# Changing a minibinder against a Mytilus Sushi domain-containing protein

The target was a Sushi domain-containing protein from Mytilus, possibly a single domain of it.

Target sequence: MQSYDLKPLNVYIILREIVTCTNSLTVFGATFTPLLTNATAGDIIPYQCVPGFESITNTGDIKCQGNGTWSTPSDPCQKCGTYSANYETRAGKYFFPPQTLMSWYPTTTGSPTYITATYCKSSCTSRPDFTCVAAYHKPGFCLHVWIRIEEDINLYAPYYYNNTDYVEFIRLCL

Starting binder: QVPKWYQDVALETLEDLKKGGDDKKARVLIKDIAKEFGKDDKDVQALAKNKNATAAQTKKVVEDFFKKQ

Computed backbone of the complex, before any changes:
């Protein structure tokens, strides 16, 4: 905001709007702590890649620019160059996207009597037809996926569900 | 044809969303089922347009649709 010297009789005030960036901040493969949803021009927001994503320097940020858009990430998160056989476990979550978002939707492997947590993870690690990046398990069930919600949180968050019967196995980078 | 594992997870998910009062996510899933699998099924298409469907109505229509597969 700028104001000029006011003259008698005909005051003229030039007001510049405060430029803001959208409150729907998302970055591929990253989360923000704390979440900043109402940034103004010049604000710099650091992020961290989530498990299963990696960056070169682990020092990434984005900037709210003068035109009201977010900059590109300075150190963009990428899916793992190579996925390990190790997993981070999170309780009570599963991802169930509709077929319209994927041309091919993965199915569980093995029979119900063999579908343990260990088998769900090991079958994700060894899956031959696509790179399994996460698995969702309850006793007798295993779902393998090749997409994480952090690849497009706005698109995928509607299909990320709460259910205490499930556990999420997030495949870590090597 | 709709795989059995999908049928089971979809029905469980719809039930949980309706019980939890998350009608918005439930309708997203119903519409996706109708679009992907039920283009020619009158009952599923009507369910996708019914903002006031109960959990019981939703379960019955989707179960009956999956049984036709």
């Amino acid at each position: 905001m700028q104001s000029y010297d006011l003259k008698p009789l005909n005051v003229y005030i030039i007001l510049r709007e405060i430029v803001t960036c959208t409150n729907s901040l998302t970055v591929f493969g990253a989360t923000f702590t704390p979440l900043l949803t109402n940034a103004t021009a010049g604000d710099i927001i650091p992020y961290q890649c989530v498990p299963g994503f990696e960056s070169i320097t682990n020092t990434g940020d984005i900037k709210c620019q003068g035109n009201g858009t977010w900059s590109t990430p300075s150190d963009p998160c990428q899916k793992c160059g190579t996925y390990s056989a190790n997993y981070e476990t999170r309780a009570g979550k599963y991802f169930f996207p509709p077929q319209t978002l994927m041309s091919w939707y993965p199915t569980t492997t093995g029979s119900p009597t063999y579908i343990t947590a260990t088998y769900c993870k090991s079958s994700c690690t060894s899956r031959p037809d696509f790179t399994c990046v996460a698995a969702y398990h309850k006793p007798g069930f295993c779902l393998h996926v090749w997409i994480r919600i952090e690849e497009d949180i706005n698109l995928y968050a509607p299909y990320y569900y709460n259910n205490t019967d499930y556990v999420e196995f997030i495949r870590l980078c090597l | 044809q709709v795989p059995k594992w999908y049928q089971d997870v979809a029905l469980e998910t719809l039930e949980d969303l309706k019980k939890g009062g998350d009608d918005k996510k439930a309708r997203v899933l119903i519409k996706d089922i109708a679009k992907e699998f039920g283009k020619d099924d009158k009952d599923v298409q009507a369910l996708a347009k019914n903002k006031n469907a109960t959990a019981a109505q939703t379960k019955k229509v989707v179960e009956d649709f999956f049984k036709k597969q």

All structures and binding outcomes here were computed predictions, not measurements.

## Mutant 1: Trp5Leu and Val28Leu

Trp5, in the binder's first helix, rested against target Tyr105, Pro106 and Leu143, while Val28, in its second helix, touched target Tyr159. Changing both to leucine was predicted to impair binding, so the starting design remained the incumbent. The mutant could not be placed reliably on the target. Losing the broad tryptophan ring was a plausible cause, but the changes were not tested separately.

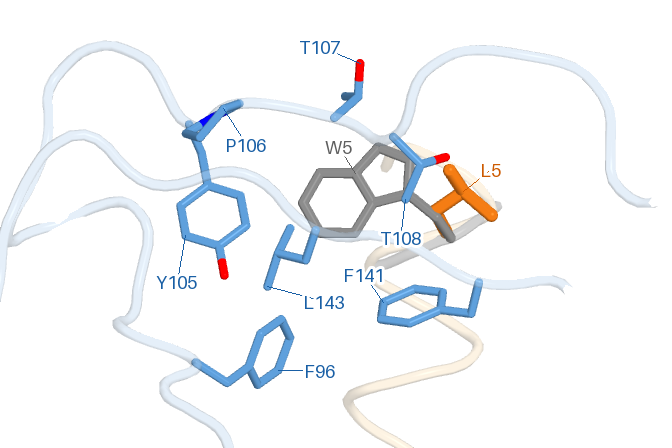
Trp5Leu overlaid on the earlier design's pose, with the old side chain gray, the new one orange, and target residues including Tyr105, Pro106 and Leu143 blue. Each close-up shows one of several predicted models, with close polar atoms joined by dashes; the discussion ignores those that don't recur across predictions.

## Mutant 2: Ala10Ile

Binder Ala10, in helix 1, sat against target Phe96. Isoleucine came out behind in the prediction, with no well-defined binding mode. The helix probably lay too close to the phenyl ring to admit a bulky, branched side chain.

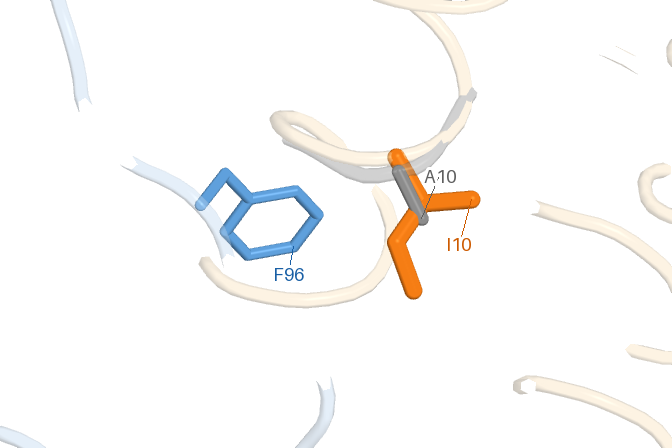
Ala10Ile beside target Phe96.

## Mutant 3: Leu17Tyr and Leu29Met

Binder Leu17 in helix 1 contacted target Tyr161, and binder Leu29 in helix 2 grazed target Phe96 and Tyr161. Together, the changes were predicted to be strongly deleterious. The arrangement of the complex became uncertain. Crowding around target Tyr161 was possible, though neither change could be blamed alone.

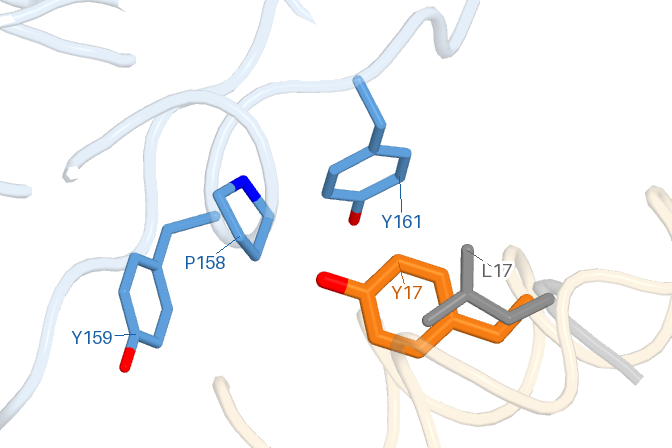
Leu17Tyr with target Pro158, Tyr159 and Tyr161.

## Mutant 4: Thr13Ile

In helix 1, binder Thr13 hydrogen-bonded to target Tyr94 and leaned on target Tyr161. Isoleucine was predicted to be roughly neutral and was not kept. It lost the hydrogen bond but lay against target Tyr94, Phe96 and Tyr161, suggesting that extra nonpolar contact made up for the missing hydroxyl.

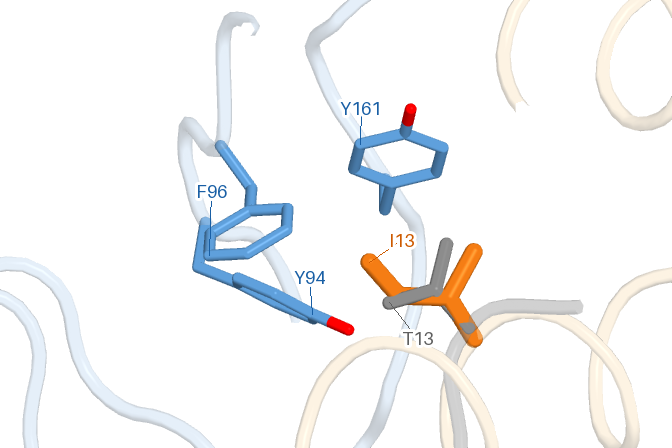
Thr13Ile among target Tyr94, Phe96 and Tyr161.

## Mutant 5: Asp32Ser

Binder Asp32, in helix 2, touched target Pro98 and hydrogen-bonded to target Tyr159. Serine was predicted to improve binding greatly, and this mutant became the incumbent.

Ser32 only brushed target Pro98, but other binder residues gained contacts: Glu12 with target Tyr166, Val28 with target Pro158, and Glu36 with target Pro98. Stripping water from a carboxylate beside proline and tyrosine rings may have cost more than the hydrogen bond repaid. The smaller serine may also have let the helices settle better.

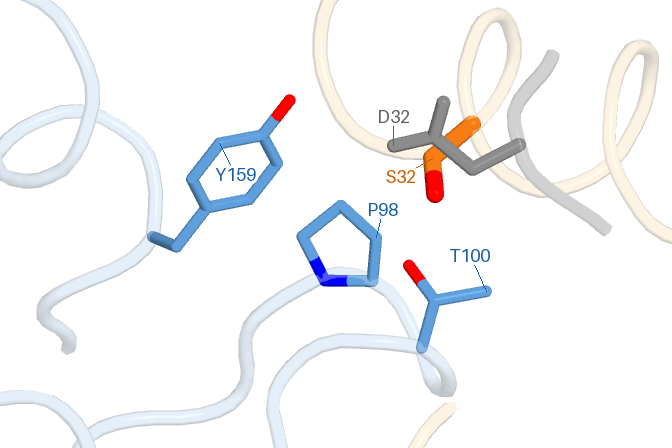
Asp32Ser near target Pro98, Thr100 and Tyr159.

## Mutant 6: Val28Ala

Binder Val28 now rested on target Pro158 and Tyr159. Trimming it to alanine was predicted to be deleterious. Alanine still reached Tyr159 but not Pro158, and binder Glu12 lost its packing against target Tyr166. Valine's methyl groups probably helped seat helix 2 on this target loop.

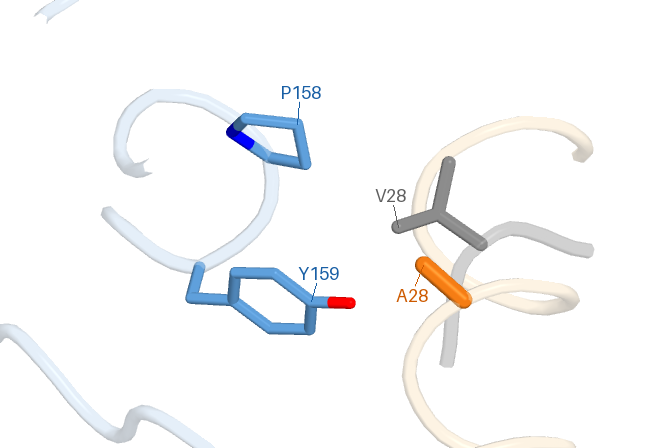
Val28Ala with target Pro158 and Tyr159.

## Mutant 7: Leu17Phe

Phenylalanine replaced binder Leu17, which lay against target Tyr161. The mutant came out far behind in the prediction. The new ring still touched Tyr161, but binder Lys25 lost its hydrogen bond to the backbone of target Tyr160. A rigid, wider side chain may have disturbed the fit nearby.

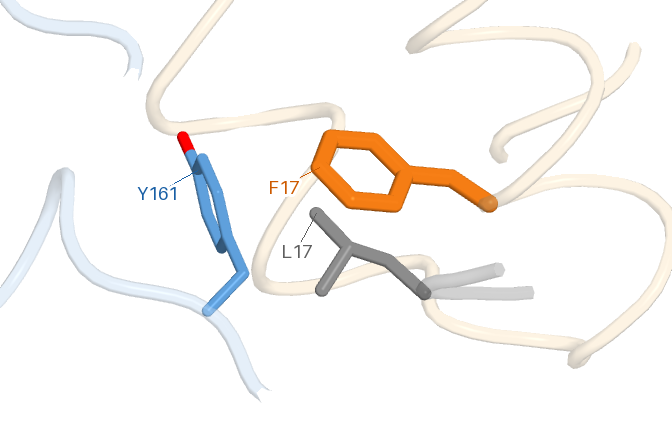
Leu17Phe beside target Tyr161.

## Mutant 8: Asp16Asn and Gly20Glu

In helix 1, binder Asp16 hydrogen-bonded to target Asn163, while binder Gly20 had no consistent partner. The pair of changes was predicted to be beneficial, and both joined Ser32 in the incumbent.

The new Asn16 skimmed target Asn162 and Asn163, the new Glu20 skimmed target Asn162, and binder Trp5 gained contact with target Phe141. Such light contacts explained little. Replacing glycine might have steadied the helix, but neither change was isolated.

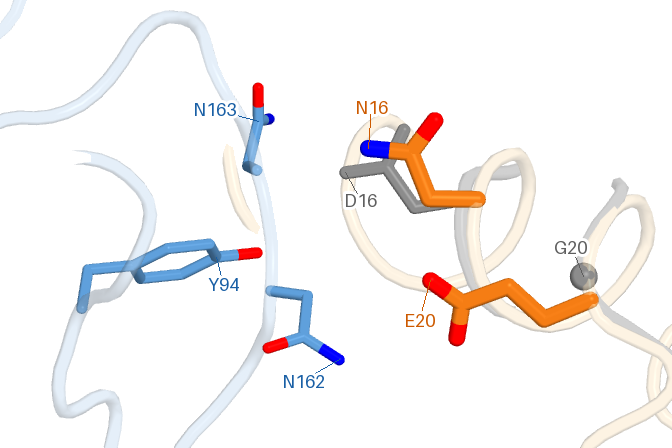
Asp16Asn and Gly20Glu with target Tyr94, Asn162 and Asn163.

## Mutant 9: Trp5Asn and Thr13Trp

Binder Trp5 covered target Tyr105, Pro106, Phe141 and Leu143, and binder Thr13 bridged target Tyr94 and Tyr161. This combination was predicted to impair binding severely. No dependable pose emerged. A small polar residue on a hydrophobic patch, an oversized ring at position 13, or both could have been responsible.

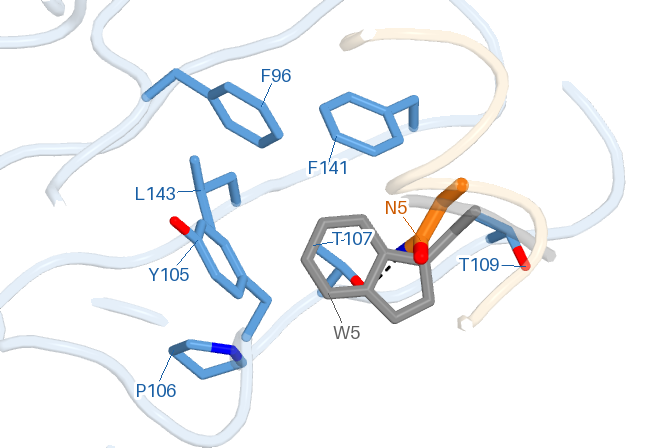
Trp5Asn with target residues including Tyr105, Pro106, Phe141 and Leu143.

## Mutant 10: Lys25Leu

Binder Lys25, in helix 2, lay along target Pro158 and Tyr161 and hydrogen-bonded to the backbone of target Tyr160. With leucine there, the design fell far behind in the prediction, and its placement was uncertain. Lysine offers a long nonpolar stem with a hydrogen-bond donor at the tip, and leucine presumably could not do both jobs.

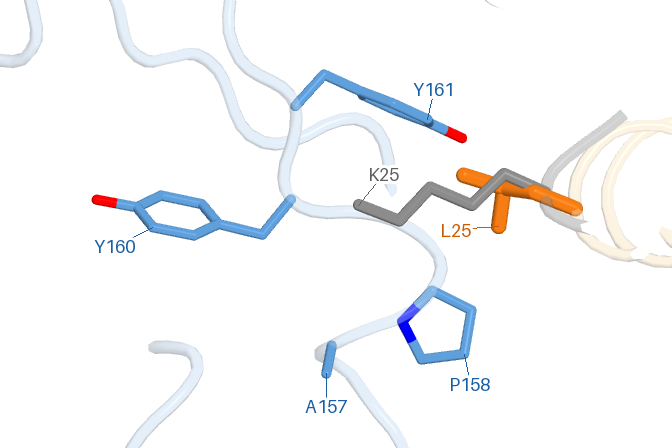
Lys25Leu near target Ala157, Pro158, Tyr160 and Tyr161.

## Mutant 11: Leu17Met

Binder Leu17, still against target Tyr161, was changed to methionine. The predicted effect was strongly deleterious. Methionine kept that contact, but binder Lys25 lost target Pro158, and binder Glu36 lost target Gln99 and a hydrogen bond to the backbone of target Thr100. Leucine's particular shape seemed to matter beyond its hydrophobicity.

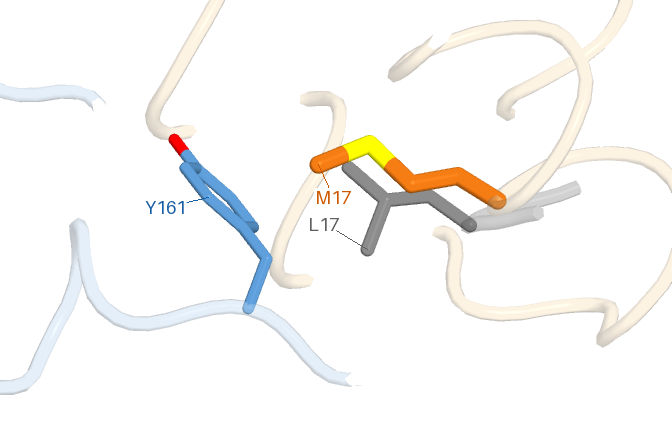
Leu17Met beside target Tyr161.

## Mutant 12: Thr13Tyr

Tyrosine replaced binder Thr13, the partner of target Tyr94 and Tyr161. It was predicted to impair binding greatly and gave no convincing complex. Since isoleucine had been tolerated here, the likely problem was fitting a large ring among the target's own aromatics.

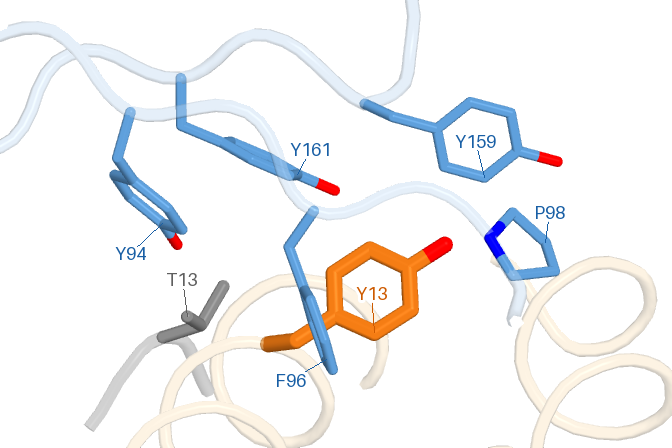
Thr13Tyr with target residues including Tyr94, Phe96 and Tyr161.

## Mutant 13: Val9Leu

Binder Val9, in helix 1, nestled against target Phe96 and Phe141. Leucine came out about level in the prediction, so the incumbent stayed. It touched target Tyr94 and Phe96, while neither it nor binder Trp5 retained target Phe141. Binder Glu12 gained a hydrogen bond to target Asn163. The gains and losses apparently cancelled.

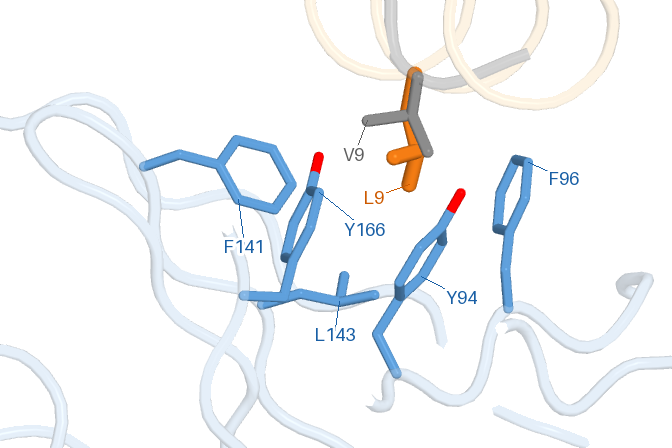
Val9Leu with target residues including Tyr94, Phe96 and Phe141.

## Mutant 14: Lys25Met

Methionine took the place of binder Lys25, which engaged target Pro158, Tyr161 and the Tyr160 backbone. The change was predicted to be highly deleterious, leaving the binding mode unresolved. Methionine is long and flexible but has no amine, so this result, like that for leucine, pointed to a need for lysine's charged, hydrogen-bonding tip.

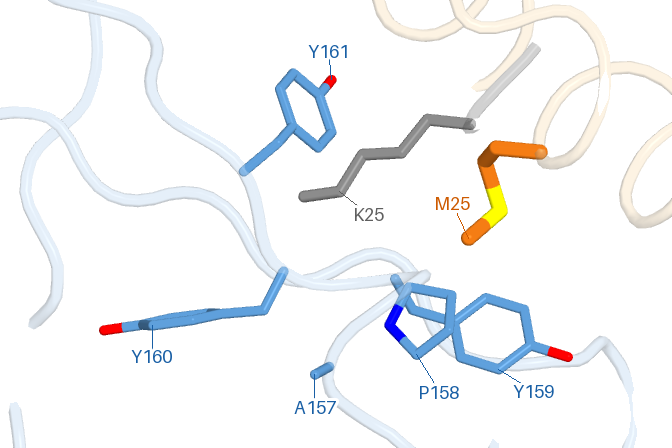
Lys25Met alongside target Ala157 through Tyr161.

## Mutant 15: Glu12Asp

Binder Glu12, in helix 1, formed a salt bridge with target Lys138 and both touched and hydrogen-bonded to target Tyr166, close to the like-charged target Asp165. Shortening it to aspartate was predicted to impair binding. The salt bridge survived, but the Tyr166 interactions disappeared, as did binder Ala10's contact with target Phe96. Reach appeared to matter as well as charge.

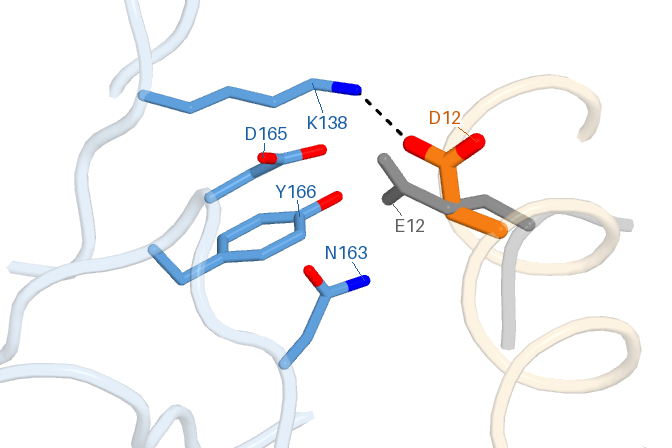
Glu12Asp with target Lys138, Asn163, Asp165 and Tyr166.

## Mutant 16: Leu29Val

In the incumbent, binder Leu29 lay against target Phe96. Valine came out behind in the prediction. It touched target Tyr161 instead, and binder Leu17 lost its contact with that ring. The shorter side chain probably could not reach Phe96, and the neighbouring packing shifted.

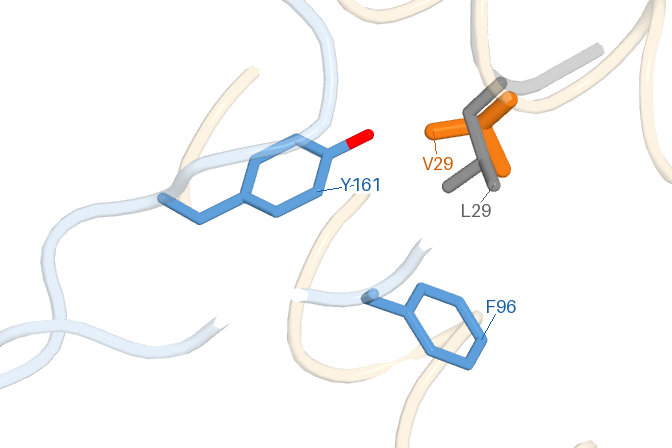
Leu29Val with target Phe96 and Tyr161.

## Mutant 17: Ile30Leu

Binder Ile30, in helix 2, made no lasting contact with the target. Leucine was predicted to improve binding and was kept. It stayed off the interface too, so contacts did not explain the gain. Leucine's greater helix propensity or better packing within the binder might have contributed.

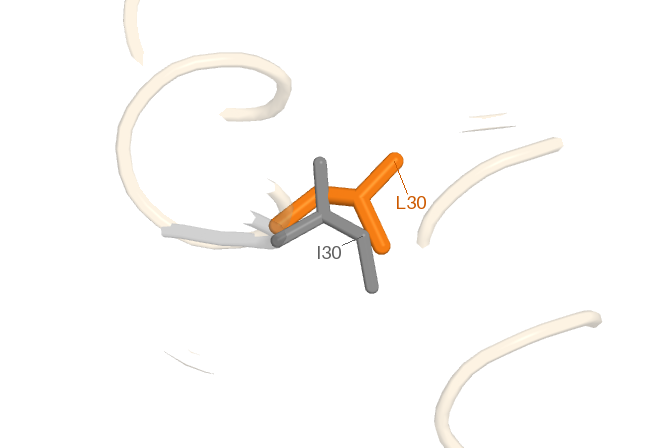
Ile30Leu, with no target residue near enough to be drawn.

## What the predictions favored

The best design carried Asp16Asn, Gly20Glu, Ile30Leu and Asp32Ser. It came out far ahead of the start in the prediction, with a confidently modelled interface.

Final binder: QVPKWYQDVALETLENLKKEGDDKKARVLLKSIAKEFGKDDKDVQALAKNKNATAAQTKKVVEDFFKKQ

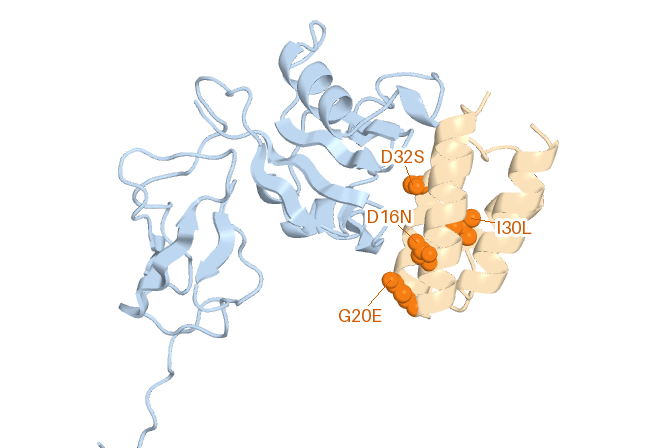
The final complex, with the target pale blue, the binder pale orange and side chains that differ from the start as orange spheres.

The predictions favored closely fitted nonpolar side chains against the target's aromatic surface. On binder helix 1, that meant the large Trp5 on target Trp104, Phe141 and Leu143; Tyr6, Val9 and a small Ala10 around target Phe96; and Leu17 on target Tyr161. Position 9 also tolerated leucine, and position 13 accepted threonine or isoleucine. On binder helix 2, Val28 covered target Pro158 and Tyr159, Leu29 reached target Phe96, and Glu36 met target Pro98 and Gln99.

The favored polar anchors were long: binder Glu12 for target Lys138 and Tyr166, and binder Lys25 for the target Tyr160 backbone. Binder position 32 did much better with a small, neutral serine than with aspartate.

In the binder, the predictions argued against extra bulk at 10, aromatic rings at 13 or 17, methionine at 17, nonpolar replacements at 25, and shorter side chains at 12, 28 or 29. The predicted gains all left the central contacts in place and introduced residues that touched the target lightly or not at all.